# Mutating a nanobody against a Hoeflea Hpt domain-containing protein

The target was an Hpt domain-containing protein from Hoeflea.

Target sequence: MASYTPNASASQELPQAALDRIAELRRLFIERSDANLLQIRKLLELREVSGGSREKDGELIKLAHSLAGASALFGFPAQGEAAFNAETLLRSPGYSEAEFARVFRDLIGRLSALN

Starting nanobody, numbered sequentially along the chain: DVQLVESGGGLVQAGGSLRVSCAASGRTFSKYAMGWFRQAPGKEREFVAAISRRYGLTYYADSVKGRFTISRDSAKNTVYLQMNSLKPEDTAVYYCAAIFPPIDLEDLKDGDVDYWGQGTQVTVSS

Computed backbone of the complex, before any changes:
């Protein structure tokens, strides 16, 4: 399993213009977190009413993968770890509904903490 | 049949915190989403918060977002409402509710509720 790793070199000896760009990208990530939360909640609501159907897991995988990647780039290690754990769970062959609920509750909580 | 018993109501000063609890009978959480409503004197009963049956998704009325937290402990068959930063306007009888899915929990009304508790009084003094 690949681990989440922020870009450690992005903040140390960079010129101010690069630091300004990174700060802008972090702000954009935070602004997008509400849309990501809404999409996760919508997919979980569909799963709720369908009795736990995994038909939409592909969409959850894509969203978790994108979040893990963006979090690594912009220095949100808690959100990145939660997104990575969610993607990893969904790609595993035998996850339980209890594991799913725990993992996605953690992801939702971490994303909600950004705002 | 579903039985819901609230507790933990009381008198608290504005800005304070209080937790109300709802003990549910046996297998309520396996069948029902859970929620809280409240009724202030002279007003209609209004939705406060809900938690979904399967994934524990939480929903809140706009007036309580950021101040109230609904949670549940399935091992104890108990649902909680943690109320922080209380205001005199939060003074009401708080009712536990069980709601049979599938139903949209975002816009719950009295008619959507299948079982009610007896209510517990919360009074917030200024």
């Amino acid at each position: 399993m690949a681990s989440y790793t922020p870009n450690a070199s992005a903040s140390q000896e960079l010129p101010q213009a690069a630091l300004d760009r990174i700060a802008e990208l972090r702000r954009l990530f935070i602004e997008r977190s509400d849309a990501n939360l809404l999409q996760i909640r919508k997919l979980l609501e569909l799963r709720e009413v369908s009795g736990g159907s995994r038909e939409k897991d592909g969409e959850l995988i894509k969203l978790a993968h994108s979040l893990a990647g963006a979090s690594a780039l912009f220095g949100f290690p808690a959100q990145g770890e939660a997104a990575f754990n969610a993607e990893t769970l969904l790609r595993s062959p035998g996850y339980s509904e209890a594991e799913f609920a725990r993992v996605f509750r953690d992801l939702i909580g971490r994303l909600s903490a950004l705002n | 049949d579903v039985q819901l018993v609230e507790s933990g109501g009381g008198l608290v000063q504005a800005g304070g915190s209080l937790r109300v609890s709802c003990a549910a009978s046996g297998r309520t959480f396996s069948k029902y989403a859970m929620g809280w409503f409240r009724q202030a004197p002279g007003k209609e009963r209004e939705f406060v918060a809900a938690i979904s049956r399967r994934y524990g998704l939480t929903y809140y009325a706009d007036s309580v977002k950021g101040r109230f937290t609904i949670s549940r402990d399935s091992a104890k068959n108990t649902v909680y409402l943690q109320m922080n930063s209380l205001k005199p306007e939060d003074t009401a009888v708080y009712y536990c509710a069980a709601i049979f899915p599938p139903i949209d929990l975002e816009d719950l009304k009295d008619g959507d509720v299948d079982y009610w508790g007896q209510g517990t009084q919360v009074t917030v003094s200024s």

Every structure and effect described here came from computational prediction of the interface rather than from measurement.

## Trial 1: Y55F

Y55F was expected to reduce affinity sharply relative to the starting design. In the binder's CDR2, Y55 had hydrogen-bonded to target R47 and E97 and rested against R47, E48 and F100, while its backbone bonded to E48. Phenylalanine kept the ring but gave no reliable binding pose, suggesting that the hydroxyl mattered. The starting design remained the current lead.

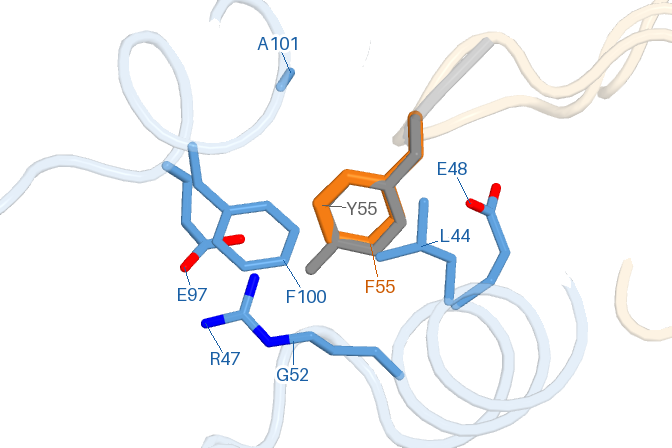
Y55F laid onto the earlier design's pose, with the old side chain gray, the new one orange and target residues, including R47, E48, E97 and F100, blue. Only one of the repeated predictions is pictured each time, with dashes for its possible hydrogen bonds; only those that persist from model to model count as bonds in the text.

## Trial 2: S52N

S52N was computed to be strongly unfavorable and was dropped. This CDR2 serine had sat against target E48 and hydrogen-bonded to it, whereas the asparagine variant could not be placed with confidence. Asparagine can also donate hydrogen bonds, but its longer side chain probably fit poorly where a short hydroxyl had sufficed.

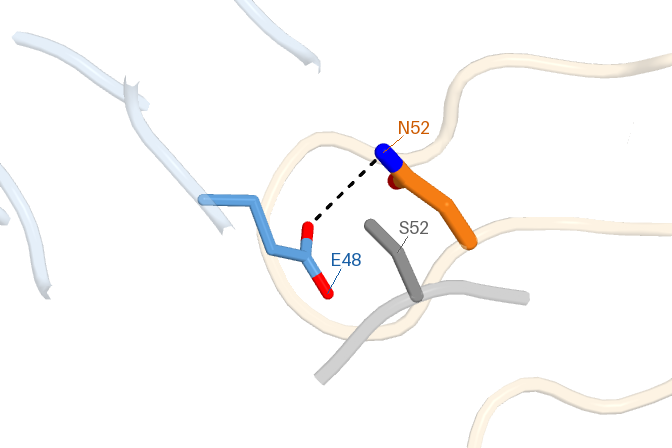
S52N beside target E48.

## Trial 3: R54L + L57F

Together, R54L + L57F were expected to hurt, and neither was kept. In CDR2, R54 had contacted target E48, G51 and G52 and hydrogen-bonded to the G51 backbone, while binder L57 lay against target L44 and E45. The variant's pose was uncertain. Losing arginine's hydrogen-bond donors or adding a bulky ring could have been responsible, but the pair did not separate these effects.

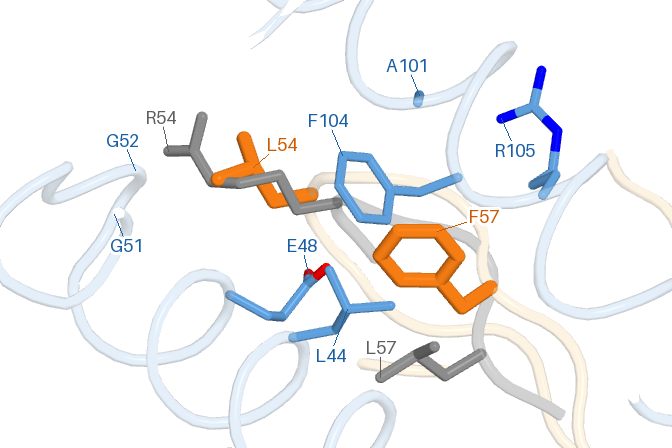
R54L + L57F with target residues including L44, E48, G51 and G52.

## Trial 4: Y55H

Y55H was expected to hurt badly, so tyrosine stayed. No dependable pose emerged. Histidine is aromatic and polar, but shorter than tyrosine, and it probably could not reproduce both the packing against target F100 and the hydrogen bonds to target R47 and E97.

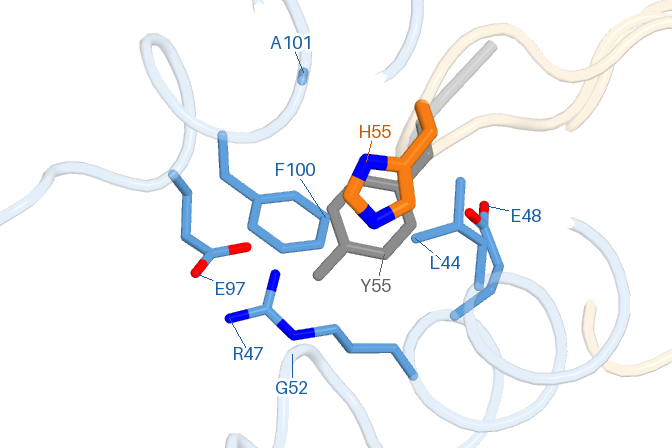
Y55H laid onto the earlier design's pose, near target R47, E48, E97 and F100.

## Trial 5: Y55L

A large loss of affinity was expected from Y55L, which was discarded. Leucine offered hydrophobic bulk without the flat ring or hydroxyl that had engaged target R47 and its neighbors. The binding pose became uncertain, suggesting that hydrophobicity alone was insufficient here.

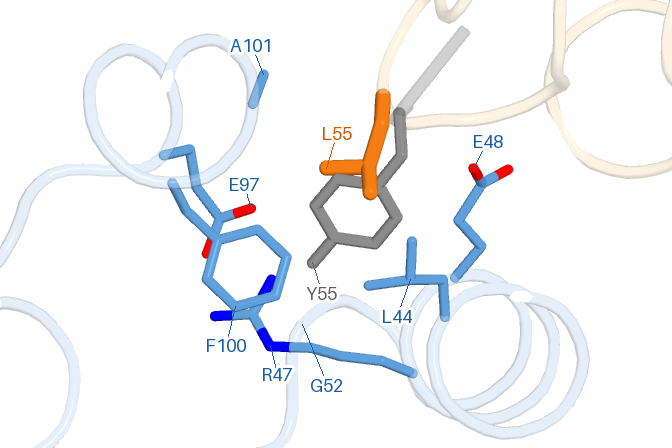
Y55L among target R47, E48, E97 and F100.

## Trial 6: G56W

G56W was expected to enhance affinity, and this variant became the current lead. The CDR2 glycine had made no consistent target contact, whereas tryptophan lay against target R105. An indole suits arginine because its broad face allows stacking and cation–π interactions.

The binder's R54 backbone also gained a hydrogen bond to target R105, and binder Y55 gained contact with target L44. Some of the benefit may therefore have come from better seating of the loop.

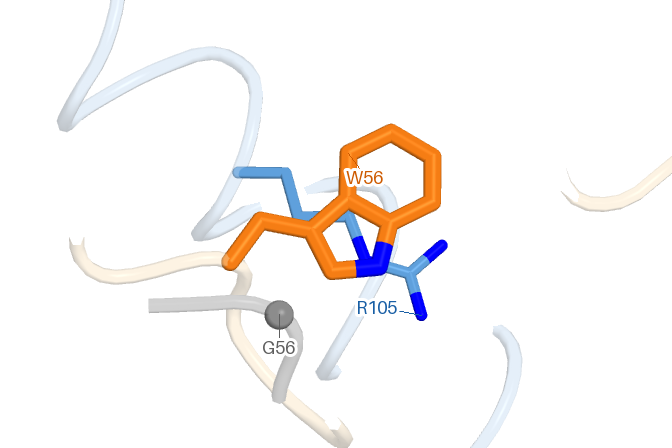
G56W next to target R105.

## Trial 7: Y59W

Against the new lead, Y59W was computed to be highly unfavorable and was rejected. Y59 in CDR2 had both touched and hydrogen-bonded to target E45. With tryptophan, the complex could not be modelled reliably, perhaps because the larger ring system did not fit the same space.

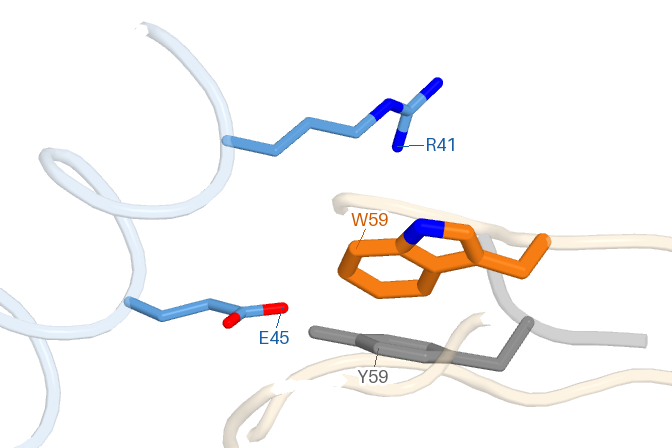
Y59W with target R41 and E45.

## Trial 8: Y55L

Retried alongside W56, Y55L was again expected to reduce affinity greatly. In the current lead, binder Y55 nestled among target L44, R47, E48, F100 and A101, with a side-chain hydrogen bond to R47. Leucine left the pose unresolved, so the neighboring tryptophan apparently could not compensate. Y55 was retained.

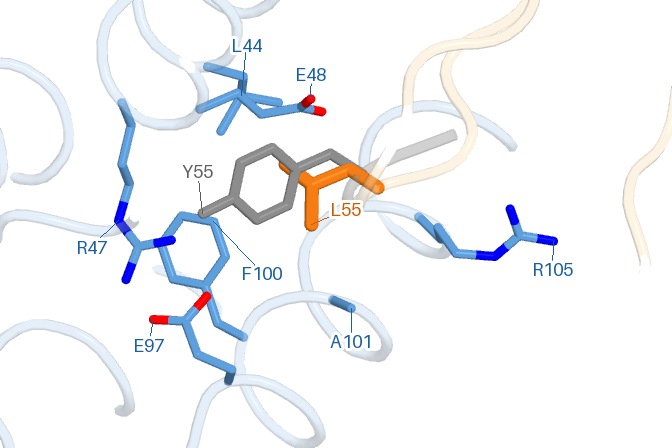
Y55L near target L44, R47, E48, F100 and A101.

## Trial 9: S52T

S52T was computed to be roughly neutral and was not adopted. Threonine kept a short hydroxyl-bearing side chain, preserving the hydrogen bond and packing with target E48.

Elsewhere, binder P102 gained contact with target E48, and binder I103 with target E45 and V49. Meanwhile, binder R54 and W56 lost their interactions with target R105, and binder L57 lost target E45. These shifts may have cancelled out.

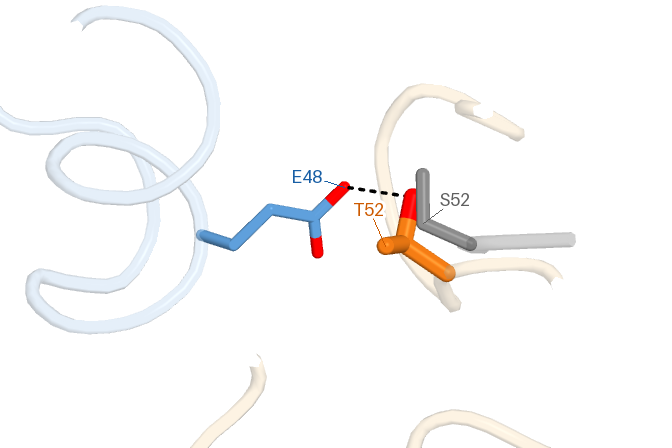
S52T alongside target E48.

## Trial 10: D104Y

D104Y was expected to help, and it joined G56W in the current lead. The CDR3 aspartate had no persistent target contact, but tyrosine reached target E45 and V49. The ring probably helped by covering valine and the nonpolar stem of glutamate. Removing a negative charge near target E45 and E48 may also have contributed.

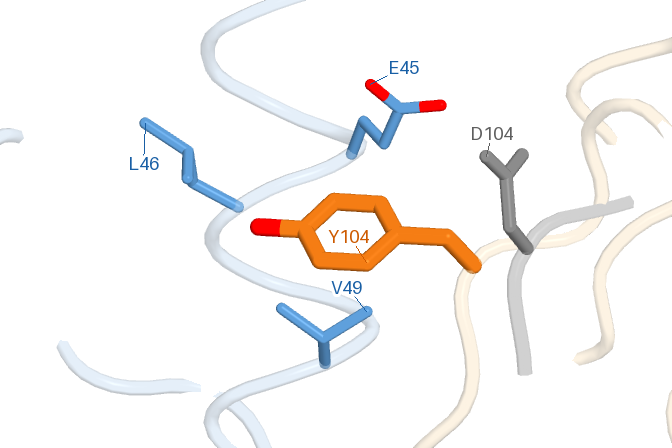
D104Y with target E45, L46 and V49.

## Trial 11: I103A

Little change in affinity was expected from I103A, and isoleucine stayed. Both side chains at this CDR3 position only grazed target V49, which suggested that the extra bulk contributed little to the interface.

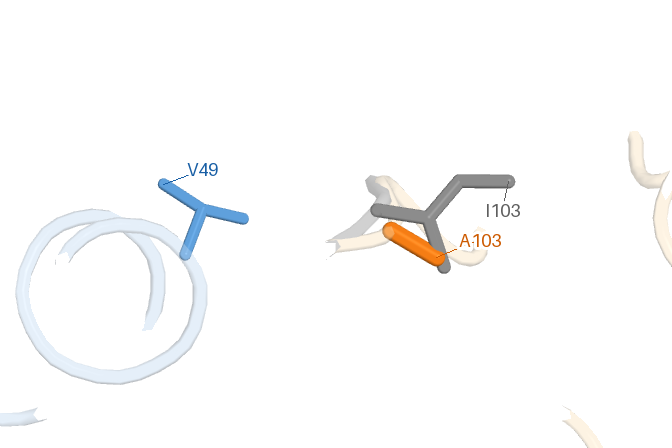
I103A near target V49.

## Trial 12: R54G

R54G was expected to hurt severely and was set aside. Binder R54 had bonded through its backbone to target E48 and R105, touched E48 and G51, and hydrogen-bonded to the G51 backbone. Glycine yielded no trustworthy pose. Removing the side chain probably cost contacts, and added flexibility may have unsettled CDR2.

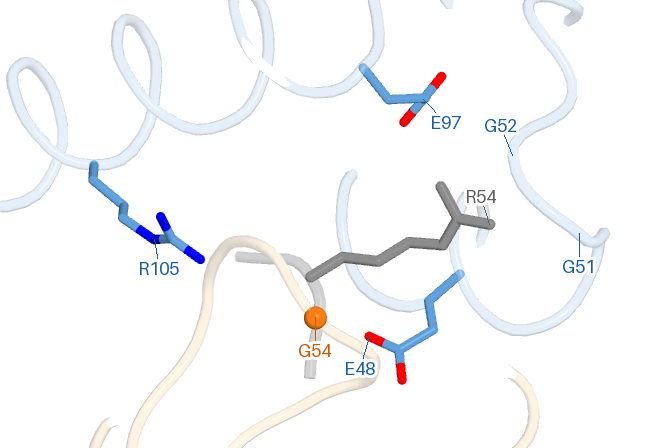
R54G with target residues including E48, G51 and R105.

## Trial 13: Y55F

With W56 and Y104 present, Y55F was still computed to be strongly unfavorable, leaving the lead unchanged. Phenylalanine lacked the hydroxyl for tyrosine's hydrogen bond to target R47, and the pose again became uncertain. The same outcome in two backgrounds strengthened the case for that hydroxyl.

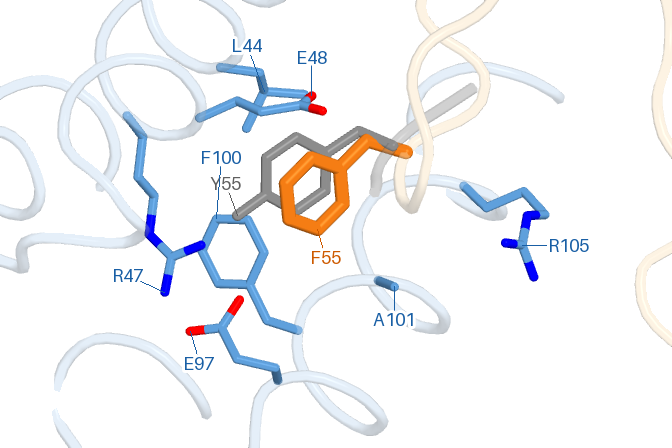
Y55F among target L44, R47, E48, F100 and A101.

## Trial 14: Y59F

Y59F was expected to leave affinity about the same and was not carried forward. Phenylalanine lost the hydrogen bond to target E45 but still rested against that residue. Unlike at binder position 55, the ring seemed to do most of the work.

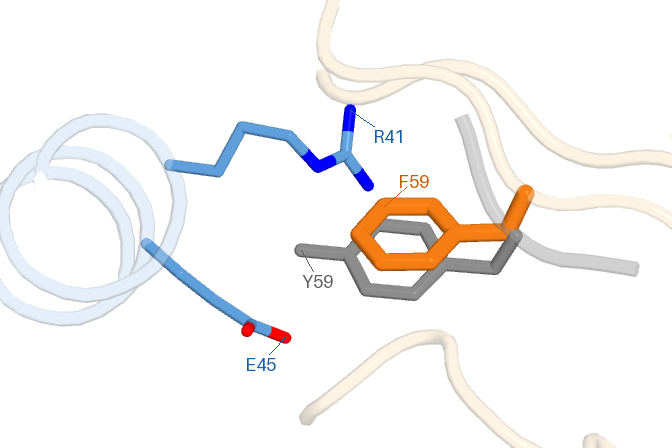
Y59F beside target R41 and E45.

## Trial 15: R54Y + T58V

The CDR2 pair R54Y + T58V was expected to reduce affinity and was dropped. Binder Y54 kept the backbone bonds to target E48 and R105 and the packing against E48, but lost both interactions with target G51. Binder V58 preserved threonine's backbone bond to target R41. Losing G51 was a plausible cause, although neither mutation was tested alone.

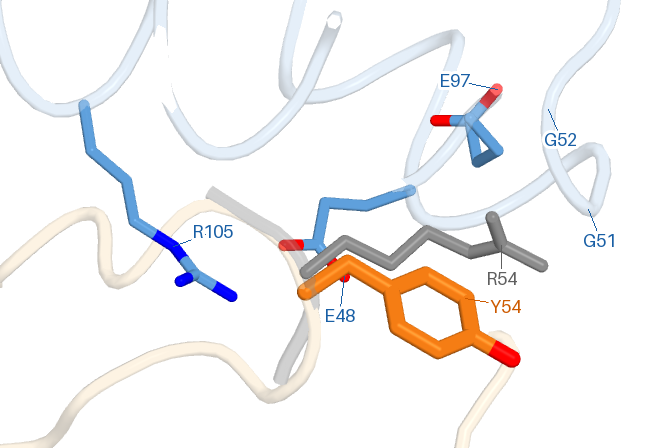
R54Y near target E48, G51 and R105.

## Trial 16: Y59L

Y59L was computed to be very unfavorable and was not kept. It removed the ring that had lain against target E45, and no convincing pose remained. Since phenylalanine was tolerated and tryptophan was not, this position appeared to need a flat, six-membered ring.

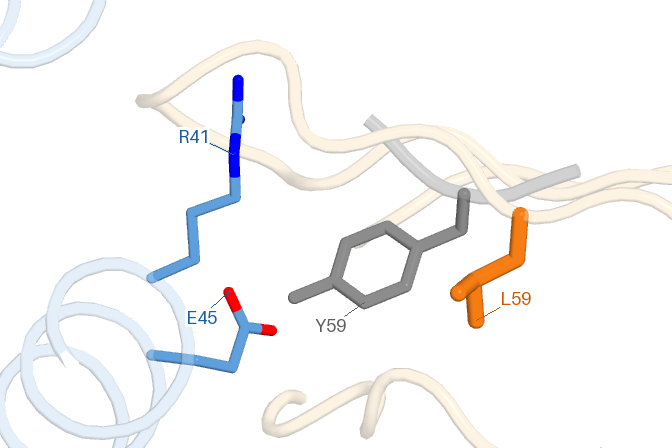
Y59L with target R41 and E45.

## Trial 17: R53P + P102G

R53P + P102G was expected to enhance affinity, and both mutations entered the current lead. In CDR2, R53 had only brushed target E48 and R105, whereas proline settled against E48. In CDR3, replacing P102 with glycine reduced packing against target V49 to a marginal contact.

Proline may have stiffened CDR2 in a useful shape, or glycine may have let CDR3 adjust. Neither mutation was isolated, so the gain belonged to the pair.

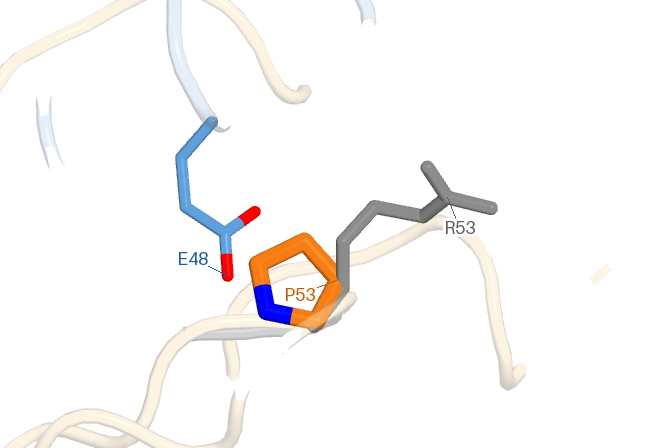
R53P next to target E48.

## The final design and what the predictions favor

The best design carried R53P + G56W + P102G + D104Y. It had a confidently predicted interface and was computed to be far more favorable than the start.

Final sequence: DVQLVESGGGLVQAGGSLRVSCAASGRTFSKYAMGWFRQAPGKEREFVAAISPRYWLTYYADSVKGRFTISRDSAKNTVYLQMNSLKPEDTAVYYCAAIFPGIYLEDLKDGDVDYWGQGTQVTVSS

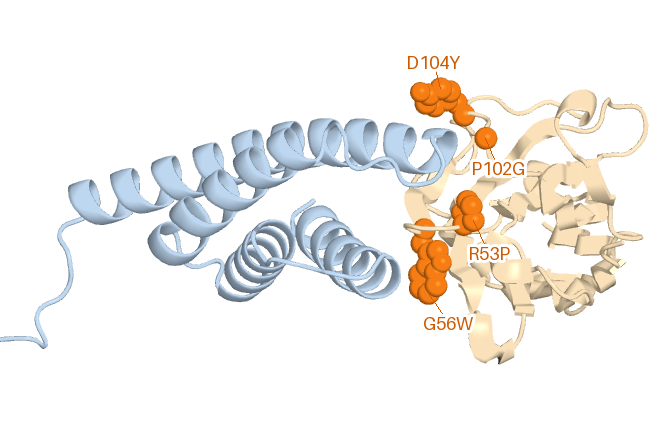
The whole final complex, with the target pale blue, the binder pale orange and side chains that differ from the start as orange spheres.

The predictions favored an interface carried mainly by CDR2, set against the target's helical stretches R41–V49 and E97–R105. On the binder, they favored a small hydroxyl side chain at 52 for target E48, arginine at 54 to reach target G51, and tyrosine at 55 for target R47 and the surrounding surface. Binder position 59 accepted tyrosine or phenylalanine against target E45, while binder L57 and the T58 backbone supplied further contacts.

Predicted gains came from placing aromatics at previously unengaged binder positions: tryptophan at 56 for target R105, and tyrosine at 104 for target E45 and V49. Binder P53 and G102 were favored as a pair.

The predictions argued against asparagine at binder position 52, glycine at 54, phenylalanine, histidine or leucine at 55, and leucine or tryptophan at 59, as well as the combinations R54L + L57F and R54Y + T58V.